This site on a Yersinia chaperone protein poses a mixed chemical problem. Its strands expose aromatic and aliphatic side chains, with aspartates and glutamates scattered among and around them. An antibody Fv has to cover the nonpolar patches without burying those carboxylates unpartnered.

The target: MDESSQLLLQYFATYPHEEGDYININGEYIVYIDTNDDKAELICPFTPVPQQYDSLLQLLSYNYGSKVIFSAADGLVLATTYIDMNDEAEQITEQFQRYLAYIVQTKEQVAYL

The starting Fv: VH: EVQLVQSGAEVKKPGASVKVSCKASGYTFTFSYMHWVRQAPGQGLEWMGRIDASNGDTNYAQKFQGRVTMTRDTSISTAYMELSRLRSDDTAVYYCARNTIDYWGQGTLVTVSS VL: QSVLTQPPSVSEAPRQRVTISCSGSSSKRRLYAEHWYQQLPGKAPKLLIYYAIKRPAGVSDRFSGSKSGTSASLAISGLQSEDEADYYCAALNLRTSSAVFGGGTKLTVL

Predicted complex (target, then binder):
Amino acid sequence: MDESSQLLLQYFATYPHEEGDYININGEYIVYIDTNDDKAELICPFTPVPQQYDSLLQLLSYNYGSKVIFSAADGLVLATTYIDMNDEAEQITEQFQRYLAYIVQTKEQVAYL
Amino acid sequence: EVQLVQSGAEVKKPGASVKVSCKASGYTFTFSYMHWVRQAPGQGLEWMGRIDASNGDTNYAQKFQGRVTMTRDTSISTAYMELSRLRSDDTAVYYCARNTIDYWGQGTLVTVSS
Amino acid sequence: QSVLTQPPSVSEAPRQRVTISCSGSSSKRRLYAEHWYQQLPGKAPKLLIYYAIKRPAGVSDRFSGSKSGTSASLAISGLQSEDEADYYCAALNLRTSSAVFGGGTKLTVL
């Protein structure tokens, strides 16, 4: 079972969460989660904002056509997505899975920026 | 280099108002928030509120709602905090801090005489 | 006066490790990120850790943050006399940019 699938299973094993809604990815990243009846917002403070022009363009290029948007706040890149909670349950679960897999995968790529 | 330079110490009487300024340099002022945090002598840090430097939107701690006004002047990259109807327990050092509270001003001592 | 609970004081010998807890930061509010600040006597606070686990440039790797359950922790390893200070956790809302500070912890290096 890959890393993102294990994290998702652990998260949903205790759902709904009465205290703090987040996923801790190996102590390296915290995915903050806010869910209501209509939307789930997932925010991961990711890496320091790159200073090199080419690195910034690379980061922006990830946004084109992506459901995960990189933005900058407080010197950090934030990876954000929204999930429509009115979708079919299978679609909701798949979107969570894709986000976590994307975060896990992208941490490797960004380490070289 | 990021710098936040605050106005000098003030002595006020109960019932007066004080307006503290915070001049920013070394970054794009309008791309960030400015927070105000105070610290009474021998006490902890107390968040008062923040202003979005780009549009002037504010969010105040409930304790200060109705007594605090935060403004900014983007032409001189300066944020302001005004506290009205001062009481002796408003004696504190008042700090500005930008963004998610990552860089702090030097602090401004406001003394409200009893 | 704060919803964030810290021990009022901690102490430890030089070169040892100490941890400071911050309870209540994750349990009550969504999208609250924990930050840690050091305040040396007579100085303005300085950011040590942001988003629970990130260390800004220029901060020694002797400082680390962690987050588990409903609390966050600051760890300081290799304690030095210049680490004597007050330490504050804060919870900052990622959506509204509102914040709350813990009551602070006085660290004494024995």
């Amino acid at each position: 079972m890959d890393e993102s699938s294990q994290l998702l299973l652990q998260y949903f094993a205790t759902y709904p969460h009465e205290e703090g809604d987040y996923i801790n990815i190996n102590g390296e990243y915290i995915v903050y989660i806010d869910t209501n009846d209509d939307k789930a917002e997932l925010i991961c403070p990711f890496t320091p904002v790159p200073q090199q022009y080419d690195s910034l363009l690379q980061l922006l290029s990830y946004n084109y056509g992506s459901k995960v948007i990189f933005s900058a706040a407080d010197g950090l890149v934030l990876a954000t997505t929204y999930i429509d909670m009115n979708d079919e349950a299978e679609q909701i679960t798949e979107q969570f899975q894709r986000y976590l897999a994307y975060i896990v995968q992208t941490k490797e790529q960004v380490a070289y920026l | 280099e990021v710098q936040l330079v605050q106005s000098g110490a003030e002595v006020k009487k109960p019932g007066a108002s004080v307006k503290v300024s915070c001049k920013a340099s070394g970054y794009t002022f309008t791309f960030s928030y400015m927070h105000w945090v105070r610290q009474a002598p021998g006490q902890g840090l107390e968040w008062m509120g923040r202003i979005d430097a780009s549009n002037g939107d504010t969010n105040y701690a409930q304790k200060f709602q109705g007594r605090v006004t935060m403004t900014r002047d983007t032409s001189i990259s300066t944020a302001y905090m005004e506290l009205s109807r001062l009481r002796s327990d408003d004696t504190a050092v008042y700090y500005c801090a930008r963004n998610t509270i990552d860089y702090w001003g030097q602090g401004t001592l406001v003394t409200v005489s009893s | 006066q704060s919803v964030l609970t810290q021990p009022p004081s901690v102490s430890e010998a030089p070169r040892q490790r100490v941890t400071i807890s911050c309870s209540g930061s994750s349990s009550k509010r969504r999208l609250y990120a924990e930050h840690w600040y050091q305040q040396l006597p007579g100085k303005a606070p300085k950011l040590l850790i942001y988003y629970a686990i990130k260390r800004p440039a220029g901060v020694s790797d002797r400082f680390s943050g962690s987050k588990s359950g409903t609390s966050a922790s600051l760890a300081i390893s290799g304690l030095q006399s210049e680490d004597e200070a007050d330490y504050y956790c804060a919870a900052l809302n990622l959506r509204t940019s509102s914040a709350v500070f813990g009551g602070g912890t006085k660290l004494t290096v024995l």

Binder residues are marked HC or LC for heavy or light chain, and unmarked residues belong to the target. Numbering runs sequentially along each chain rather than following an antibody scheme. Every structure and effect here is computed, and none has been confirmed by experiment. Each candidate is built on the best design so far, the incumbent, and judged against it.

The first candidate is LC A52->W. Once it is made, the binder is predicted to grip the target far more loosely than the incumbent does. This CDR-L2 alanine only grazes Y32, and with tryptophan the model cannot place the binder reliably. Probably there is no room for an indole.

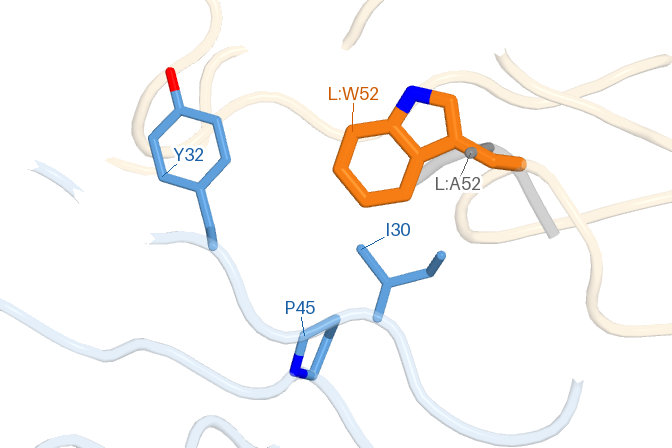
LC A52->W near target I30, Y32 and P45, with the old side chain gray, the new one orange and target residues blue. Here and below, any dashes link polar atoms that lie close in one sampled model; the description keeps to bonds found in a majority of the models.

With LC R30->I/LC L94->Y in the sequence, predicted affinity is much lower. LC R30, in CDR-L1, forms salt bridges with D21 and D34, while LC L94, in CDR-L3, rests on Y32 and I43. Isoleucine cannot pair with a carboxylate, and tyrosine may crowd the leucine's patch. No dependable pose emerges, and either substitution could be responsible.

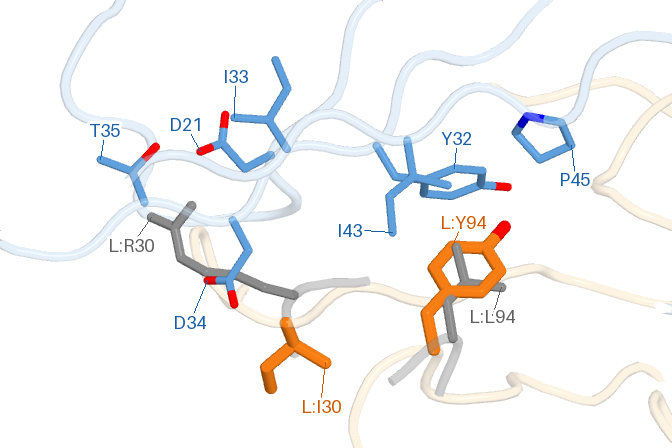
LC R30->I/LC L94->Y laid onto the incumbent's pose, near target D21, Y32, D34 and I43.

LC S26->R weakens predicted binding. The CDR-L1 serine just brushes E19, so an arginine might seem a natural partner for that acidic loop. Yet the binder's placement becomes uncertain, and the contacts offer no reason why.

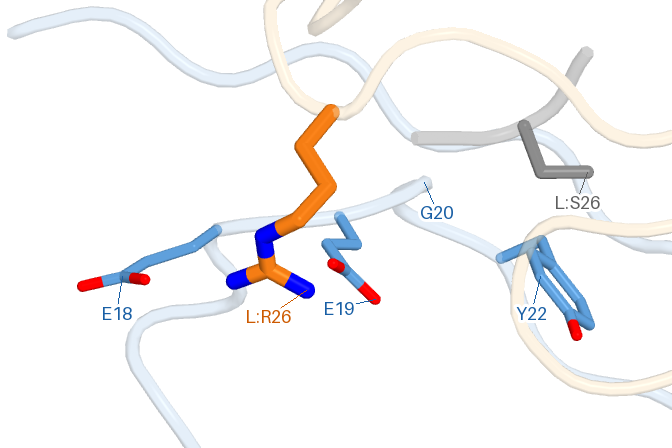
LC S26->R laid onto the incumbent's pose, beside target E18, E19, G20 and Y22.

After HC T100->I/LC L94->D, the modelled grip is far looser. HC T100, in CDR-H3, lies against D74, and isoleucine takes away its hydroxyl. Aspartate puts a charge where LC L94 covers Y32 and I43, close to an already acidic surface. Both changes are plausibly costly, but no convincing complex forms.

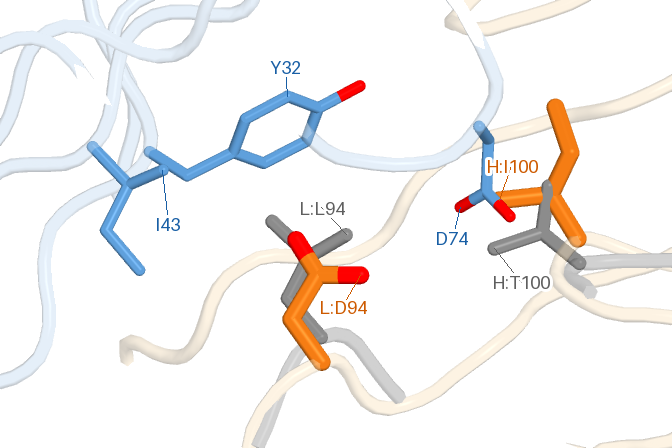
HC T100->I/LC L94->D laid onto the incumbent's pose, with target Y32, I43 and D74.

Once LC R30->Y/LC I53->S is in place, expected affinity falls steeply. Tyrosine gives up the arginine's salt bridges to D21 and D34, and serine removes much of the CDR-L2 side chain that lies across E28, Y29 and I30. The pose is unresolved, perhaps because two footholds go at once.

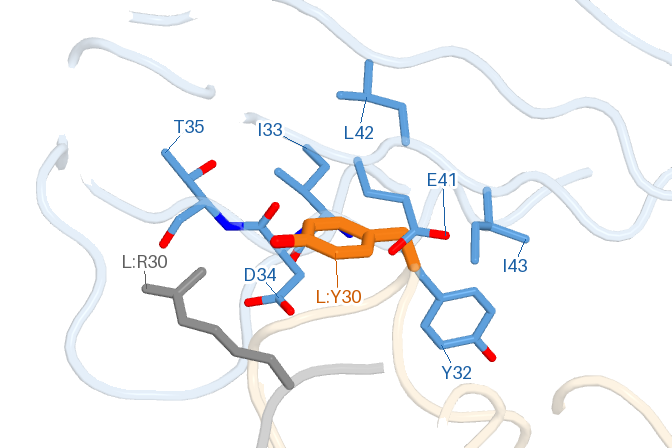
LC R30->Y laid onto the incumbent's pose, near target Y32, D34, E41 and I43.

HC N99->D/LC A33->T strengthens predicted binding, and both substitutions are carried forward. In CDR-H3, the asparagine touches D74; the aspartate touches both D74 and G75, although it brings like charges together. In CDR-L1, threonine makes less contact with Y32 than alanine did.

The gain may come from a resettling of the interface. HC H35 now hydrogen-bonds to D74, HC T100 trades its packing on D74 for a backbone-to-backbone hydrogen bond, and HC F31 reaches L56. LC K54 loses a hydrogen bond to the F46 backbone.

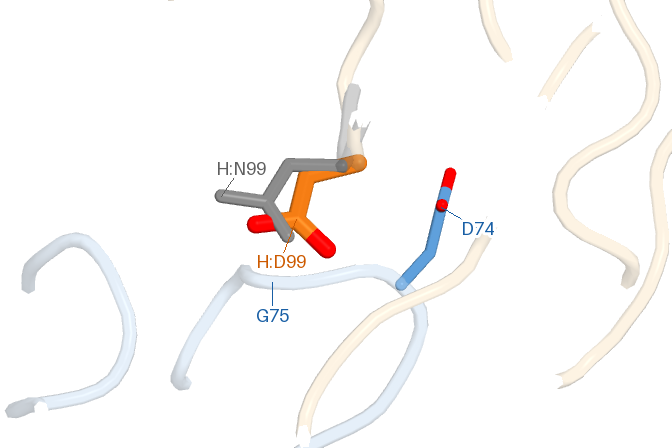
HC N99->D beside target D74 and G75, with the old binder laid onto the new pose.

With HC D99->A/LC T33->V, the binder is expected to hold the target much more loosely. Alanine removes the like charge near D74, but also most of the side chain that meets D74 and G75. Valine keeps the threonine's shape near Y32 without its hydroxyl. The model finds no reliable pose, suggesting that polarity or fit matters at one or both positions.

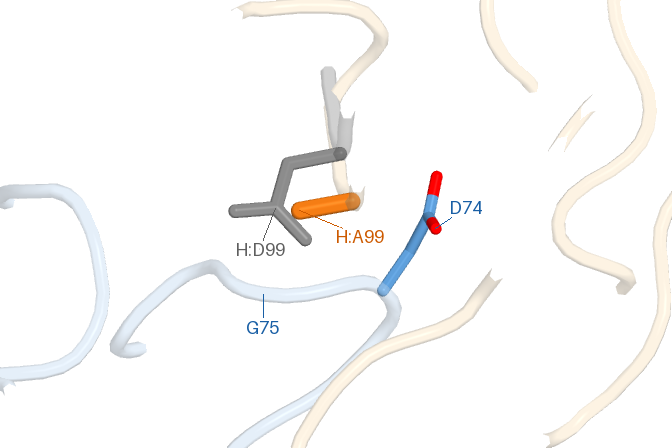
HC D99->A beside target D74 and G75.

When LC R30->M/LC L31->P is introduced, computed affinity drops sharply. In the incumbent, LC R30 pairs with D34, while LC L31 sits against D34 and I43 and hydrogen-bonds to D21 through its backbone. Methionine has no charge, and proline has no amide hydrogen and constrains the loop. Either could explain why the pose becomes indeterminate.

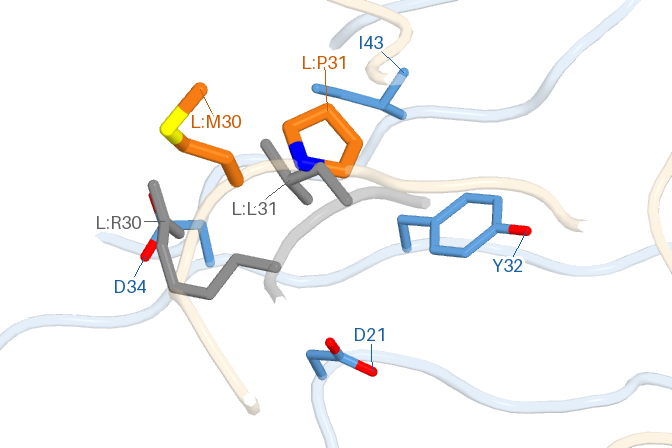
LC R30->M/LC L31->P with target D21, Y32, D34 and I43.

HC Y33->S/HC T100->Y tightens predicted binding and becomes the incumbent. In CDR-H1, a tyrosine leaning on D74 gives way to a serine that hydrogen-bonds to it, and HC R50 of CDR-H2 gains a salt bridge to the same carboxylate. The new HC Y100 keeps the backbone bond to D74 and spreads over P48, G75 and L76, where threonine packed only against L76.

Opening space around the acid while covering the nonpolar patch beside it seems a good trade, though the two substitutions cannot be credited separately. It comes despite losing the bond from HC H35 to D74, the contact of HC F31 with L56 and the bond from LC L31 to D21.

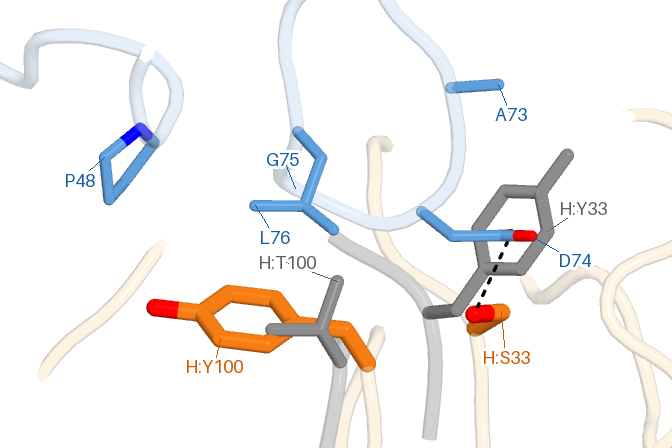
HC Y33->S/HC T100->Y with target P48, D74, G75 and L76.

Once HC S33->E/LC L94->V is made, the predicted grip is far looser than the incumbent's. Glutamate replaces a hydrogen bond to D74 with a like charge, and the HC R50 salt bridge disappears, as does the contact of HC Y100 with G75. LC L94 now lies on Y32 and L78, whereas the shorter valine only skims A73 and L78. Repulsion and poorer packing probably both contribute.

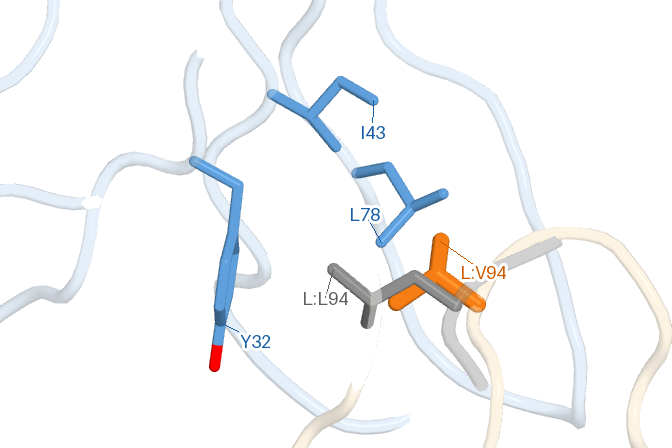
LC L94->V with target Y32, I43 and L78.

With LC Y32->R/LC Y50->E, modelled affinity is lower. LC Y32, in CDR-L1, makes a backbone hydrogen bond to the target's own Y32, which the arginine hardly contacts. The framework residue LC Y50 covers P48 and L76, but glutamate finds no lasting partner, and HC Y100 also leaves G75 and L76. New contacts from HC T28 to Q51 and HC F31 to L56 apparently cannot make up for uncovering that patch.

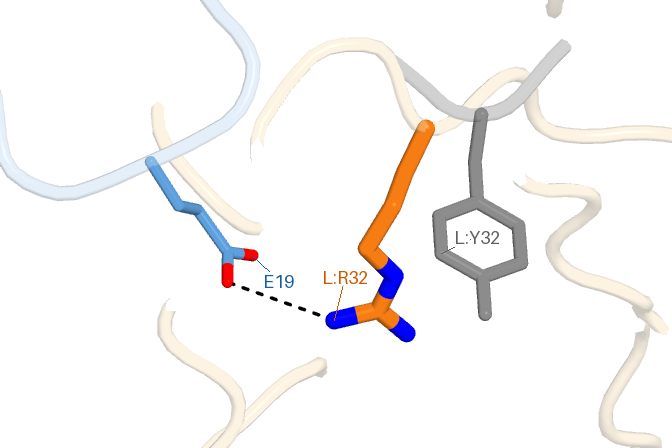
LC Y32->R with target E19.

LC Y51->K weakens computed binding. This CDR-L2 tyrosine spans P45, L76 and L78. Lysine keeps the first two and adds hydrogen bonds to the backbone of P45 and F46, but loses L78. Elsewhere LC K54 gains a salt bridge with E28, while LC K67 loses its backbone bond to N24. Since this is a single substitution, it suggests that a broad ring is worth more here than extra polar contacts.

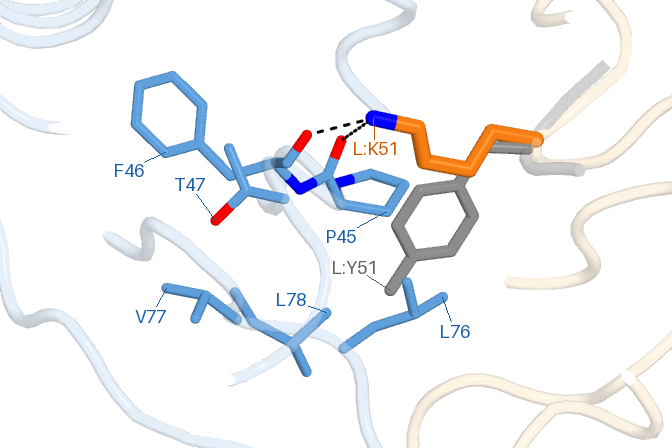
LC Y51->K with target P45, F46, L76 and L78.

After HC F31->R, the binder is predicted to grip more tightly, and the arginine is kept. Neither side chain at this CDR-H1 position holds a persistent contact with the target, and the only gain is the return of the distant backbone bond from LC L31 to D21. A positive charge may suit an acidic target at long range, but the contacts do not establish that.

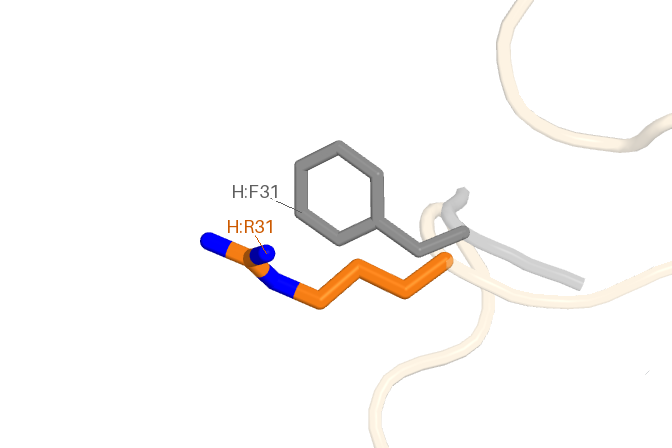
HC F31->R, with no target residue close enough to be drawn.

With HC D99->N/LC T33->A, which restores two starting residues, expected affinity is lower. Asparagine touches D74 and G75 just as aspartate does. LC T33, however, now hydrogen-bonds to Y32, and alanine can only rest against it. LC L31 gains contact with Y32 and I33 but loses its bond to D21, and LC Y51 loses both L78 and a hydrogen bond to the V77 backbone. The visible losses lie in the light chain, although the aspartate could act indirectly.

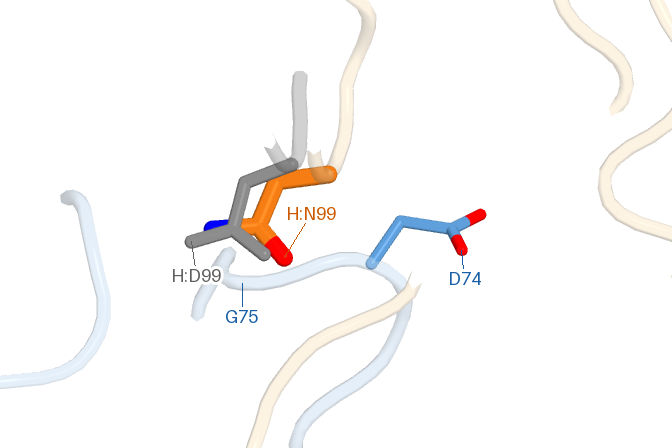
HC D99->N beside target D74 and G75.

HC I101->M/LC K54->D strengthens predicted binding and takes over as the incumbent. LC K54, in CDR-L2, sits near the like-charged K107, and aspartate turns that repulsion into a salt bridge. Neither side chain at HC 101, in CDR-H3, engages the target consistently. The charge reversal is the likelier cause, though it is not tested alone. LC T33 loses its hydrogen bond to Y32, and LC K67 its packing against that ring.

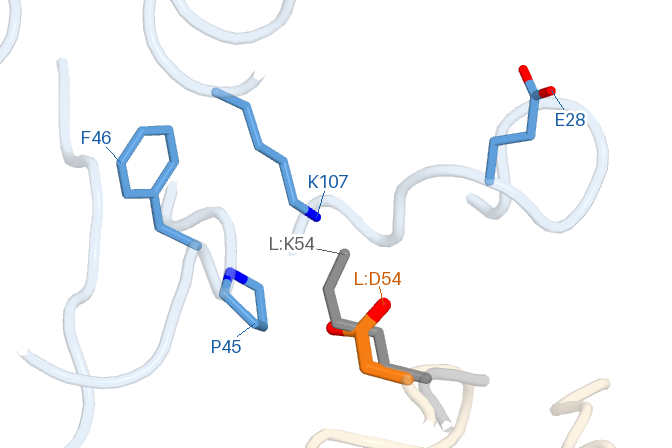
LC K54->D with target E28, P45, F46 and K107.

Once HC S33->K/HC Y100->V is made, the modelled grip loosens. Lysine forms a salt bridge with D74, but HC R50 loses its own, so one ion pair merely replaces another, and HC D99 again sits close to that acid. Valine keeps L76 while giving up P48, G75 and the backbone bond to D74. The backbone bond from LC Y32 to target Y32 also goes. The new charge evidently does not compensate.

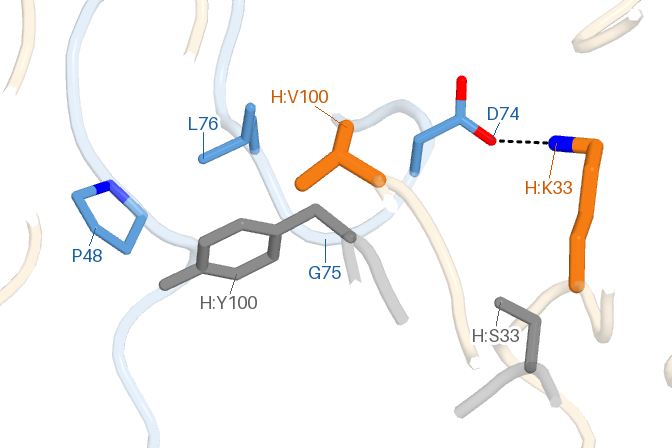
HC S33->K/HC Y100->V with target P48, D74, G75 and L76.

The best design overall carries HC F31->R/HC Y33->S/HC N99->D/HC T100->Y/HC I101->M and LC A33->T/LC K54->D. It is predicted to bind far more strongly than the starting Fv, with a confidently modelled interface.

Its sequence: VH: EVQLVQSGAEVKKPGASVKVSCKASGYTFTRSSMHWVRQAPGQGLEWMGRIDASNGDTNYAQKFQGRVTMTRDTSISTAYMELSRLRSDDTAVYYCARDYMDYWGQGTLVTVSS VL: QSVLTQPPSVSEAPRQRVTISCSGSSSKRRLYTEHWYQQLPGKAPKLLIYYAIDRPAGVSDRFSGSKSGTSASLAISGLQSEDEADYYCAALNLRTSSAVFGGGTKLTVL

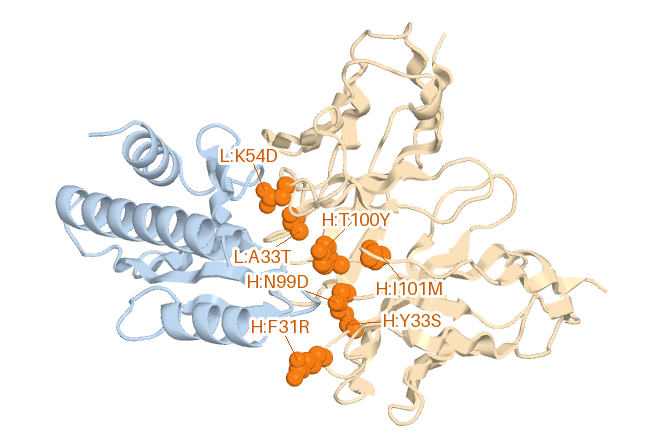
The final complex, with the target pale blue, the binder pale orange and side chains that differ from the start as orange spheres.

For this target, the predictions favor aromatic cover over P45, P48, L76 and L78, supplied by HC Y100, LC Y50 and LC Y51. They favor leucine at LC 94 against Y32 and L78, with LC I53 retained across E28 to I30. D74 is best served by a small hydrogen-bonding residue at HC 33, supported by HC R50, LC S97 and the backbone of HC 100. HC D99 and LC T33 are favored as a pair, as is HC R31 for less evident reasons.

Charge should be matched locally: LC R95 against D34 and E41, but an acid at LC 54 against K107. The light-chain framework from LC K67 to LC T70 also holds E19, Y22 and N24. The predictions argue against bulk at LC 52, arginine at LC 26 and charged replacements for the interface tyrosines. Every candidate that replaces LC R30 or LC L94, or puts a charge at HC 33, also fares worse, though always alongside a second substitution.